# Side chains at the interface between a minibinder and a VOC domain-containing protein

A tryptophan on a loop was the most distinctive residue of this site on the target, a VOC domain-containing protein. The neighbouring strands offered a glutamate, a tyrosine and a largely nonpolar patch.

Target sequence: MISQVKHVSVPVKNQDAALEFYTKKLGFKLAVDVEAGDQRWIELEIPGGETCIVLFTPEGHEERIGSLSNIIFTADNIEETVEKLKANGVNFVQEPVKESWGTYALFSDLDGNTFCLSSS

Starting minibinder, 83 residues: GLSPREAFFEELKRWARANGFPVEKGEATERSLRKLQAAFYKYLVEDRKRRHGPENISKDFVEQIIASKVAKVMADLREELRQ

Predicted structure:
Amino acid sequence: MISQVKHVSVPVKNQDAALEFYTKKLGFKLAVDVEAGDQRWIELEIPGGETCIVLFTPEGHEERIGSLSNIIFTADNIEETVEKLKANGVNFVQEPVKESWGTYALFSDLDGNTFCLSSS
Amino acid sequence: GLSPREAFFEELKRWARANGFPVEKGEATERSLRKLQAAFYKYLVEDRKRRHGPENISKDFVEQIIASKVAKVMADLREELRQ
Repeated sequence: MISQVKHVSVPVKNQDAALEFYTKKLGFKLAVDVEAGDQRWIELEIPGGETCIVLFTPEGHEERIGSLSNIIFTADNIEETVEKLKANGVNFVQEPVKESWGTYALFSDLDGNTFCLSSS
Repeated sequence: GLSPREAFFEELKRWARANGFPVEKGEATERSLRKLQAAFYKYLVEDRKRRHGPENISKDFVEQIIASKVAKVMADLREELRQ
């Protein structure tokens, strides 16, 4: 039986710049960074999570760079998380909106991949 | 005070009563609960659109979040009715 989502692959232009963004600005942990020939495989862990984030450069399909969307992250304390990410320089394409059913915000990475941050 | 989930659960019940959906044991059926879930979801989507205007960039995220939050409080209601 299918057991889990192993990882989500994020199409980026520059893996070094992306690695710095996802680790230093978002707080993800580097798990794997290996080179095999002309390819580089970067896996990141989200603390407390099971699904990994993979940073890849889509050679021959550059139109995919920055195209990832529809990923929702959760935060236990969304206001505190948004303040910390903004202080780290993360671009919020939509500021937090508070509703009776929850709070959410949208942010992007260096390549325009867009993510939602949602209250738990 | 109530947690955010508890407050939203009370909002569901209040809205249901105001709109004629049964939420009490002996009145609610699985069919009526599915109708309540769909109606409350639709209400929240339209209510947000009225308050914040049409919104292209976040629309898909918001609708998914609302659906998930409604499903959770509907599960709470089903548990409450089970005793």

At the start, that tryptophan, target Trp101, lay against binder Phe8 from helix 1, Leu44 from helix 2, and Val62, Ile65, Ile66 and Lys69 from helix 3. Every structure and binding effect described here was predicted by computation, not measured.

## Step 1: Ser58→Ala and Phe61→Tyr

In binder helix 3, Ser58 had hydrogen-bonded to target Gln94 and touched Leu106, while Phe61 had rested on target Asn70, Ile72, Leu106 and Cys116. With Ser58→Ala and Phe61→Tyr, the binder was predicted to bind the target more avidly.

Ala58 only grazed target Tyr104 and Leu106. Tyr61 kept the ring's contacts and added hydrogen bonds to the target backbone at Asn70 and Thr114. Either substitution could have supplied the gain, and both were carried forward.

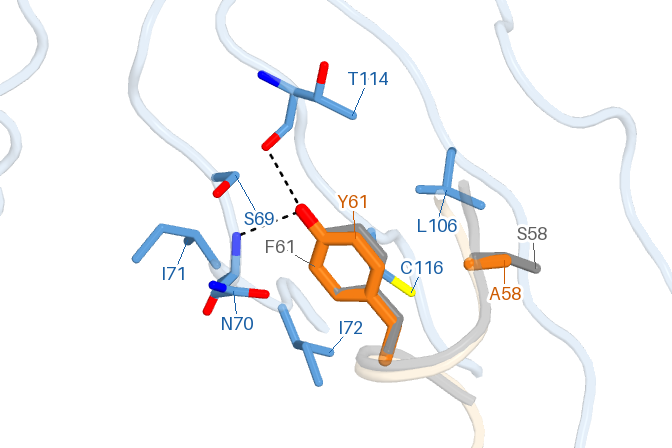
Phe61→Tyr and Ser58→Ala near target Asn70, Ile72, Leu106, Thr114 and Cys116, with old side chains gray, new ones orange and target residues blue. The close-ups each come from a single predicted structure, whose polar contacts are dashed; the text follows the consensus of the predictions, so the two can differ.

## Step 2: Tyr61→Phe and Lys69→Gln

Binder Tyr61 had bonded to the target backbone at Asn70 and Thr114. Lys69, further along helix 3, had touched target Trp101 and bonded to the backbone of Ser119 and Ser120. Together, Tyr61→Phe and Lys69→Gln made predicted binding stronger.

Those hydrogen bonds disappeared, but Phe61 now also reached target Leu68 and Ser69, Gln69 stayed on target Trp101, and binder Phe8 gained target Ser100. Broader packing may have outweighed the lost bonds, though neither substitution was isolated. The best design so far now carried Ala58 and Gln69, with Phe61 restored.

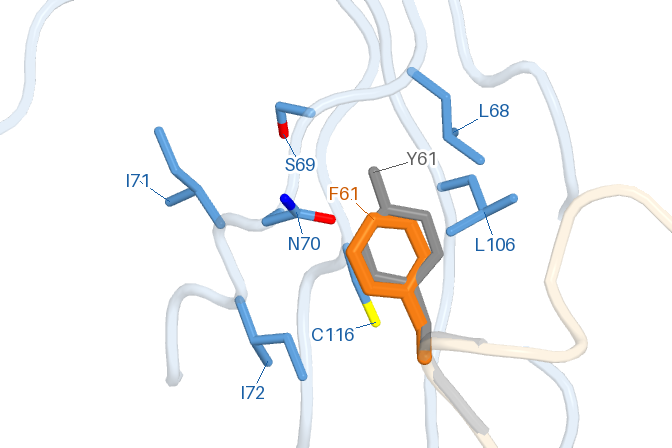
Tyr61→Phe among target Leu68, Ser69, Asn70, Ile72, Leu106 and Cys116.

## Step 3: Ile57→Val

Ile57, in the binder loop before helix 3, had leaned on target Leu68 and Leu106. Our model estimated that Ile57→Val diminished binding.

Val57 touched target Val93 and Leu106, and neither it nor binder Phe61 reached target Leu68. Isoleucine's extra carbon probably helped fill this nonpolar corner, and Ile57 stayed.

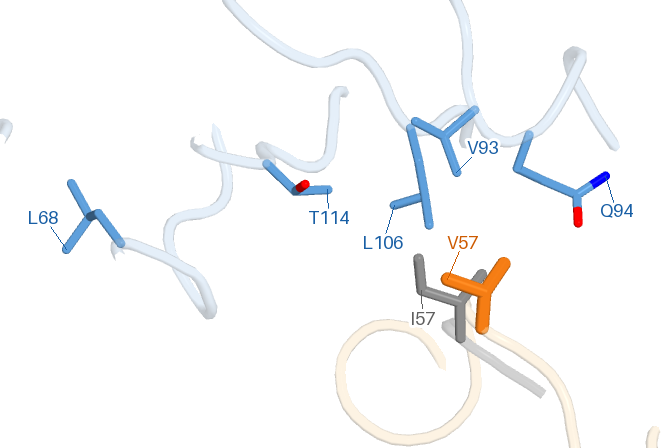
Ile57→Val beside target Leu68, Val93 and Leu106.

## Step 4: Ala58→Leu and Gln69→Leu

Binder Ala58 had sat against target Leu106, and binder Gln69 against target Trp101. With leucine at both positions, the binder was expected to bind far less avidly.

No reliable arrangement of the complex emerged, so contacts could not explain the loss. Crowding at position 58 was one possibility. Neither leucine was kept.

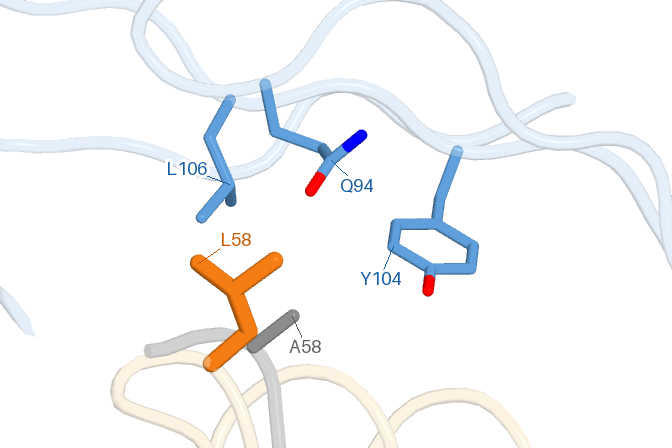
Ala58→Leu near target Gln94, Tyr104 and Leu106.

## Step 5: Glu11→Ser

Glu11, in binder helix 1, had hydrogen-bonded to target Ser100. Glu11→Ser made computed binding weaker.

Ser11 found no lasting partner, and binder Phe61 lost target Leu68. Serine can form hydrogen bonds, but was probably too short to reach the target loop. Glu11 was retained.

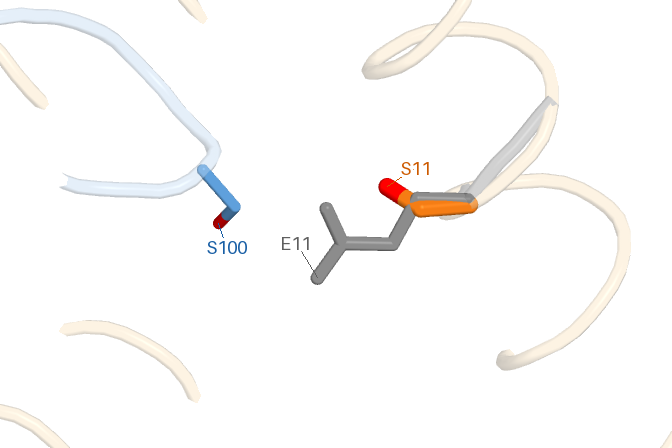
Glu11→Ser opposite target Ser100.

## Step 6: Arg51→Trp and Phe61→Ile

Arg51, in binder helix 2, had formed a salt bridge with target Glu99, and binder Phe61 had covered the patch around target Ile72. The model estimated that Arg51→Trp with Phe61→Ile greatly diminished binding.

Trp51 lay on target Tyr104, and Ile61 held only target Asn70, Ile72 and Cys116. The binder shifted: its Arg48 lost a hydrogen bond to target Tyr104, and its Ile57 and Ala58 left target Leu106. Losing both a charge pair and a flat ring plausibly unseated it, and the variant was dropped.

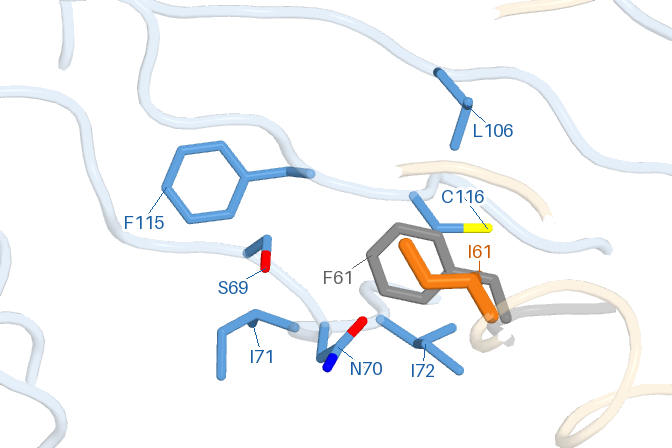
Phe61→Ile among target Asn70, Ile72, Leu106 and Cys116.

## Step 7: Arg51→Leu and Phe61→Val

These substitutions again replaced the binder's salt-bridge partner for target Glu99 and its ring over target Ile72. With Arg51→Leu and Phe61→Val, the binder was predicted to bind much less avidly.

The model could not place it with confidence. Leucine has no charge and valine covers less surface than phenylalanine, so both may have contributed. Arg51 and Phe61 remained.

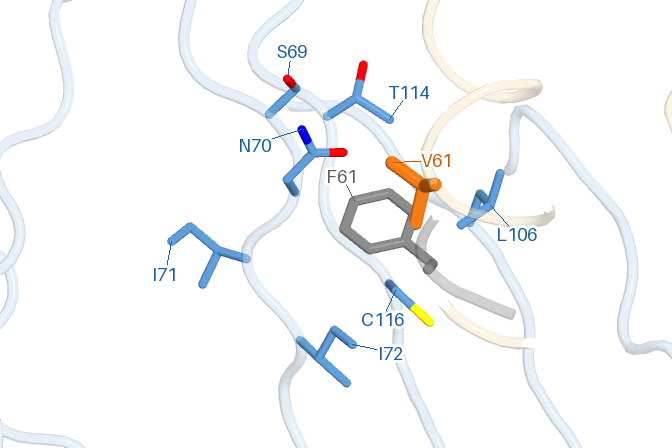
Phe61→Val near target Asn70, Ile72, Leu106 and Cys116.

## Step 8: Ile66→Ser

Ile66, in binder helix 3, had pressed against target Trp101. Ile66→Ser alone made modelled binding far weaker.

The bound geometry became uncertain. A small polar side chain was probably a poor replacement for the hydrocarbon surface beside the indole ring, and Ile66 was kept.

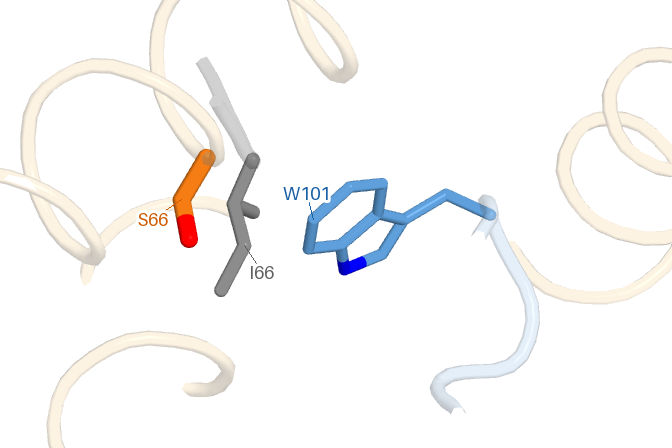
Ile66→Ser beside target Trp101.

## Step 9: Ala58→Gly and Ile66→Pro

Binder Ala58 had touched target Leu106, and binder Ile66 had flanked target Trp101. By the model's estimate, Ala58→Gly with Ile66→Pro sharply diminished binding.

There was no trustworthy complex to inspect. Glycine loosens helices and proline interrupts their backbone hydrogen bonds, so helix 3 may have lost shape as well as packing. Both were discarded.

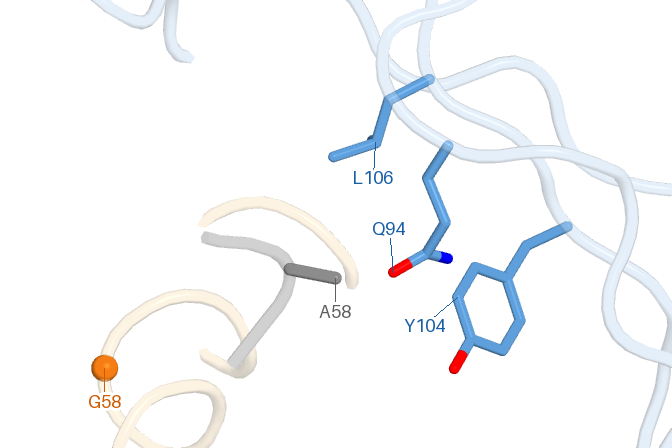
Ala58→Gly near target Gln94, Tyr104 and Leu106, with the variant laid onto the earlier design's pose.

## Step 10: Arg48→Trp

Arg48, in binder helix 2, had hydrogen-bonded to target Tyr104. With Arg48→Trp, the binder was predicted to bind the target far more avidly.

Trp48 also bonded to target Tyr104, while packing against both that tyrosine and Trp101. Elsewhere, binder Gln64 gained target Ile72. The indole probably suited this aromatic pair because it combines a hydrogen-bond donor with a broad nonpolar face. Trp48 joined Ala58 and Gln69 in the best design so far.

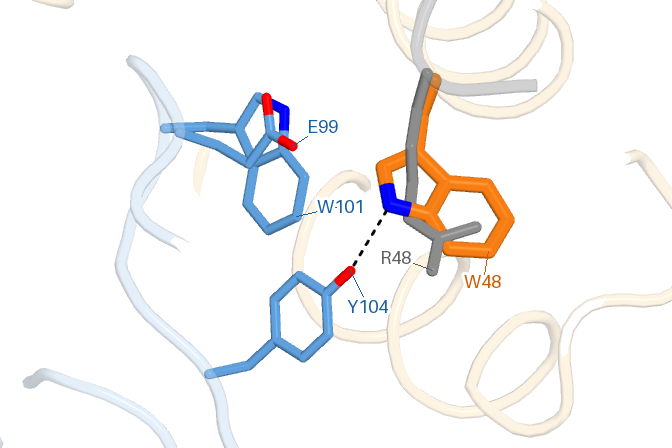
Arg48→Trp beside target Glu99, Trp101 and Tyr104.

## Step 11: Phe61→Leu

Binder Phe61 had spanned target Leu68, Ser69, Asn70, Ile72, Leu106 and Cys116. Phe61→Leu made predicted binding weaker.

Leu61 reached only target Leu68, Asn70 and Ile72. Binder Trp48, Ile57 and Ala58 also lost their respective contacts with target Trp101, Leu106 and Tyr104. Being nonpolar was apparently not enough without the ring's breadth, and Phe61 stayed.

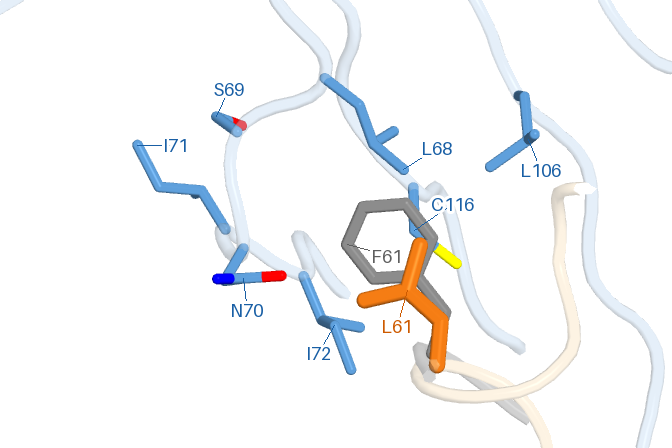
Phe61→Leu among target Leu68, Asn70, Ile72, Leu106 and Cys116.

## Step 12: Ile57→Val and Val62→Glu

Binder Ile57 had touched target Leu68 and Leu106, while Val62 in helix 3 had nestled against target Trp101 and Tyr104. Our model estimated that Ile57→Val with Val62→Glu greatly diminished binding.

Val57 merely brushed target Val93 and Leu106, and Glu62 kept only target Trp101, although binder Trp48 gained target Glu99 and binder Ile65 gained target Tyr104. Val57 alone had cost less in an earlier background, suggesting an added penalty for a charge beside the aromatic rings. The pair was set aside.

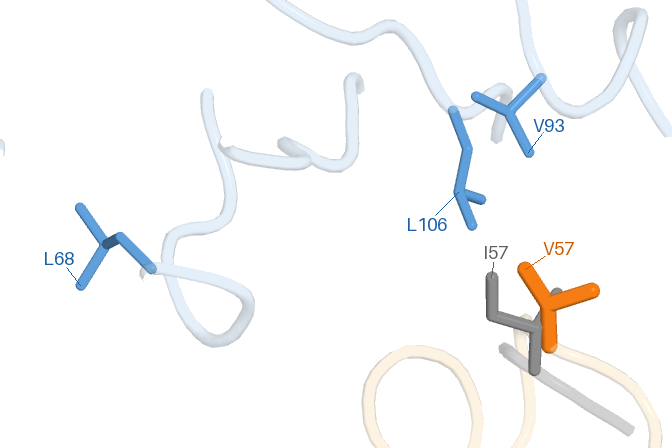
Ile57→Val near target Leu68, Val93 and Leu106.

## Step 13: Leu44→Ile and Phe61→Ser

Leu44, in binder helix 2, had bordered target Trp101, and binder Phe61 had covered the patch around target Ile72. With Leu44→Ile and Phe61→Ser, the binder was expected to bind far less avidly.

Its placement was too uncertain to assign contacts. Serine probably left the nonpolar patch uncovered, though Ile44 could also have contributed. Neither was carried forward.

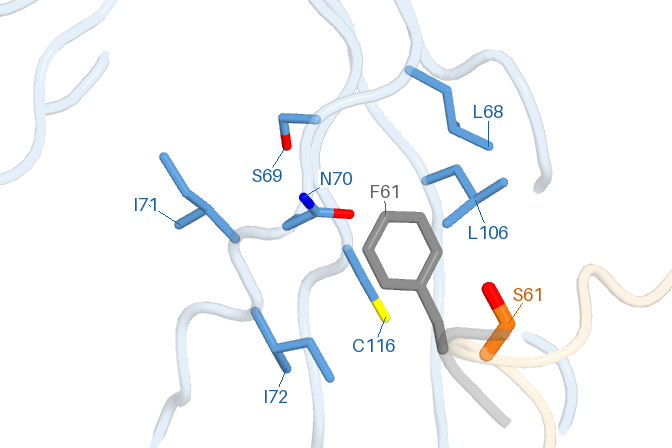
Phe61→Ser near target Leu68, Ile72, Leu106 and Cys116, with the variant superimposed on the earlier design's pose.

## Step 14: Trp48→Ile and Phe61→Leu

Binder Trp48 had engaged target Trp101 and Tyr104, and binder Phe61 had lain across target Ile72 and its neighbours. Trp48→Ile with Phe61→Leu made computed binding much weaker.

Ile48 touched target Glu99, Trp101 and Tyr104 without a hydrogen bond, and Leu61 again covered less of the patch. Binder His52 lost its bond to target Glu99, which now lay near the like charge of binder Asp47. The loss exceeded that from Leu61 alone, suggesting that isoleucine could not stand in for the indole. Both aromatic residues were retained.

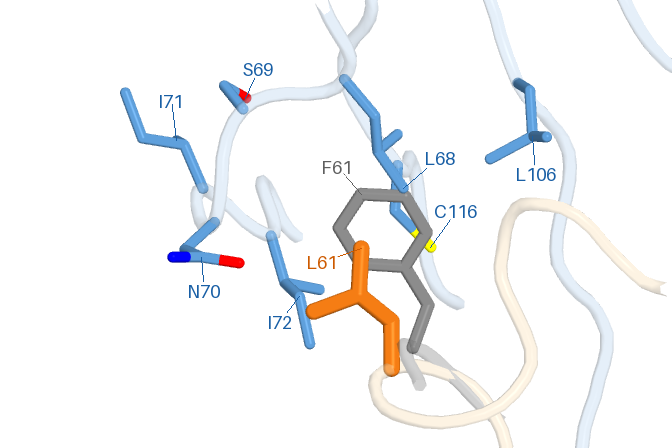
Phe61→Leu beside target Leu68, Ser69, Asn70, Ile72 and Leu106.

## Step 15: Val62→Gln and Gln64→Phe

In binder helix 3, Val62 had met target Trp101 and Tyr104, and Gln64 had met target Ile72. The model estimated that Val62→Gln with Gln64→Phe severely diminished binding.

Gln62 hydrogen-bonded to target Trp101 and Phe64 stayed on target Ile72. However, binder positions 48, 58 and 62 all lost target Tyr104, which binder Ile65 now touched. A longer polar residue at 62 may have disturbed the aromatic packing, but its effect was not separated from that of Phe64. Both were dropped.

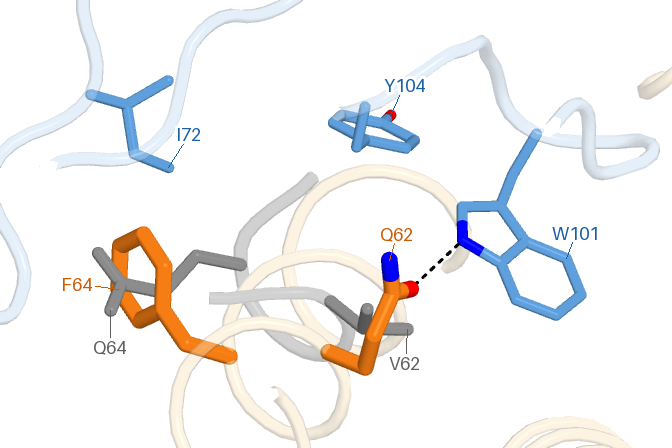
Val62→Gln and Gln64→Phe near target Ile72, Trp101 and Tyr104.

## Step 16: Leu44→Val and Phe61→Met

Binder Leu44 had touched target Trp101, while binder Phe61 had bridged the target's strands and its loop at Leu68 and Ser69. With Leu44→Val and Phe61→Met, the binder was predicted to bind much less avidly.

Val44 still reached target Trp101. Met61 kept target Asn70, Ile72, Leu106 and Cys116 but missed Leu68 and Ser69, and binder Gln64 left target Ile72. A shorter side chain and a more flexible one may have loosened both regions. Neither was adopted.

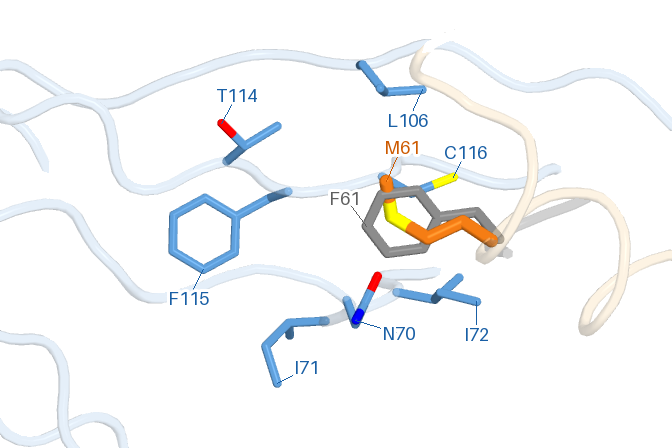
Phe61→Met among target Asn70, Ile72, Leu106 and Cys116.

## Step 17: Ile57→Val and Ile65→Tyr

Binder Ile57 had rested on target Leu68 and Leu106, and Ile65 in helix 3 on target Trp101 and Ser118. Ile57→Val with Ile65→Tyr made modelled binding far weaker.

Tyr65 added packing with target Gly102 and Tyr104 and hydrogen bonds to Ser119, while Val57 scarcely reached target Leu106. Binder Trp48, Phe61 and Gln64 lost packing against target Tyr104, Ser69 and Ile72, respectively. The bulky tyrosine may have made its contacts at its neighbours' expense, compounding the cost of Val57. Both isoleucines stayed.

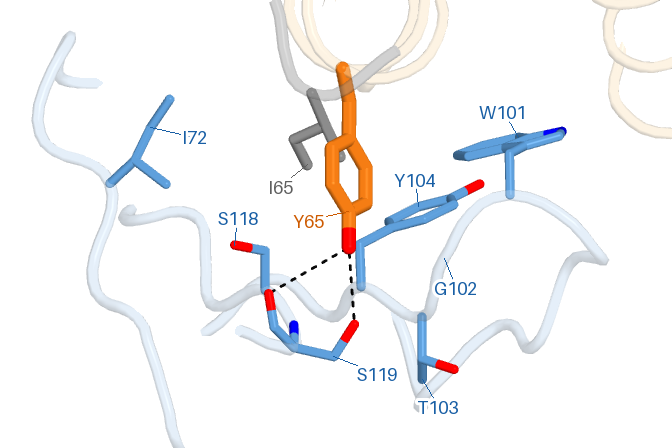
Ile65→Tyr near target Trp101, Gly102, Tyr104, Ser118 and Ser119.

## Step 18: His52→Phe and Ala58→Val

His52, in binder helix 2, had hydrogen-bonded to target Glu99, and binder Ala58 had touched target Tyr104. Our model estimated that His52→Phe with Ala58→Val diminished binding.

Phe52 lay on target Val97 and Val58 on target Leu106. Binder Trp48 lost its packing against target Trp101 and Tyr104, and binder Ile57 left target Leu106. The missing hydrogen bond, the extra bulk at 58, or both could have been responsible. The pair was not kept.

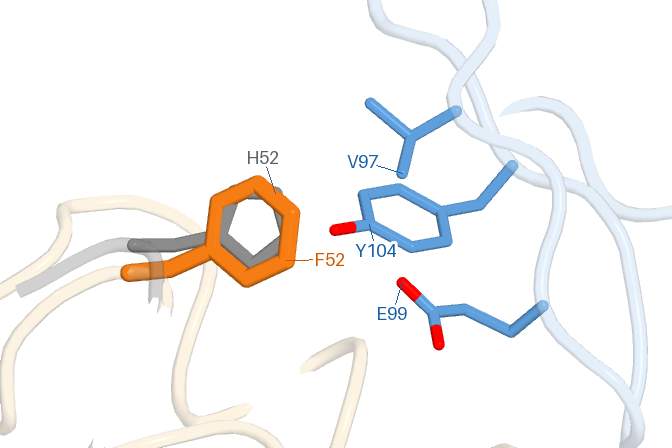
His52→Phe beside target Val97, Glu99 and Tyr104.

## The best design overall

The design from step 10 ranked highest. It differed from the start by Arg48→Trp, Ser58→Ala and Lys69→Gln, and was predicted to bind far more strongly.

Final sequence: GLSPREAFFEELKRWARANGFPVEKGEATERSLRKLQAAFYKYLVEDWKRRHGPENIAKDFVEQIIASQVAKVMADLREELRQ

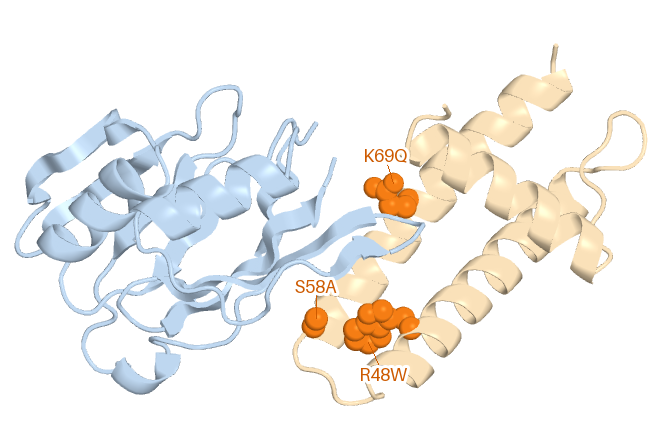
The whole final complex, with the target pale blue, the binder pale orange and the side chains that differ from the start as orange spheres.

## What this target wants from a binder

The predictions favored a largely nonpolar surround for target Trp101 and Tyr104. Binder Trp48, offering both a ring and a hydrogen bond, gave the clearest gain, and Ile66 appeared essential. Binder Phe8, Leu44, Val62, Ile65 and Gln69 completed the surround. On the patch around target Leu68, Ile72, Leu106 and Cys116, the predictions favored an aromatic ring at binder position 61, supported by isoleucine at 57. Alanine fitted at 58, although that position was never varied alone.

The favored polar partners were binder Glu11 for target Ser100, and binder Arg51 and His52 for target Glu99. Of these, only Glu11 was tested by itself.

The predictions argued against shortening binder residues 11 or 57, removing the ring at 61, or placing serine at 66. Less certainly, because the evidence came from paired substitutions, they disfavored polar or charged residues at 62, extra bulk at 58 or 65, and glycine or proline in helix 3. Added hydrogen bonds did not rescue predicted binding when the surrounding packing was lost.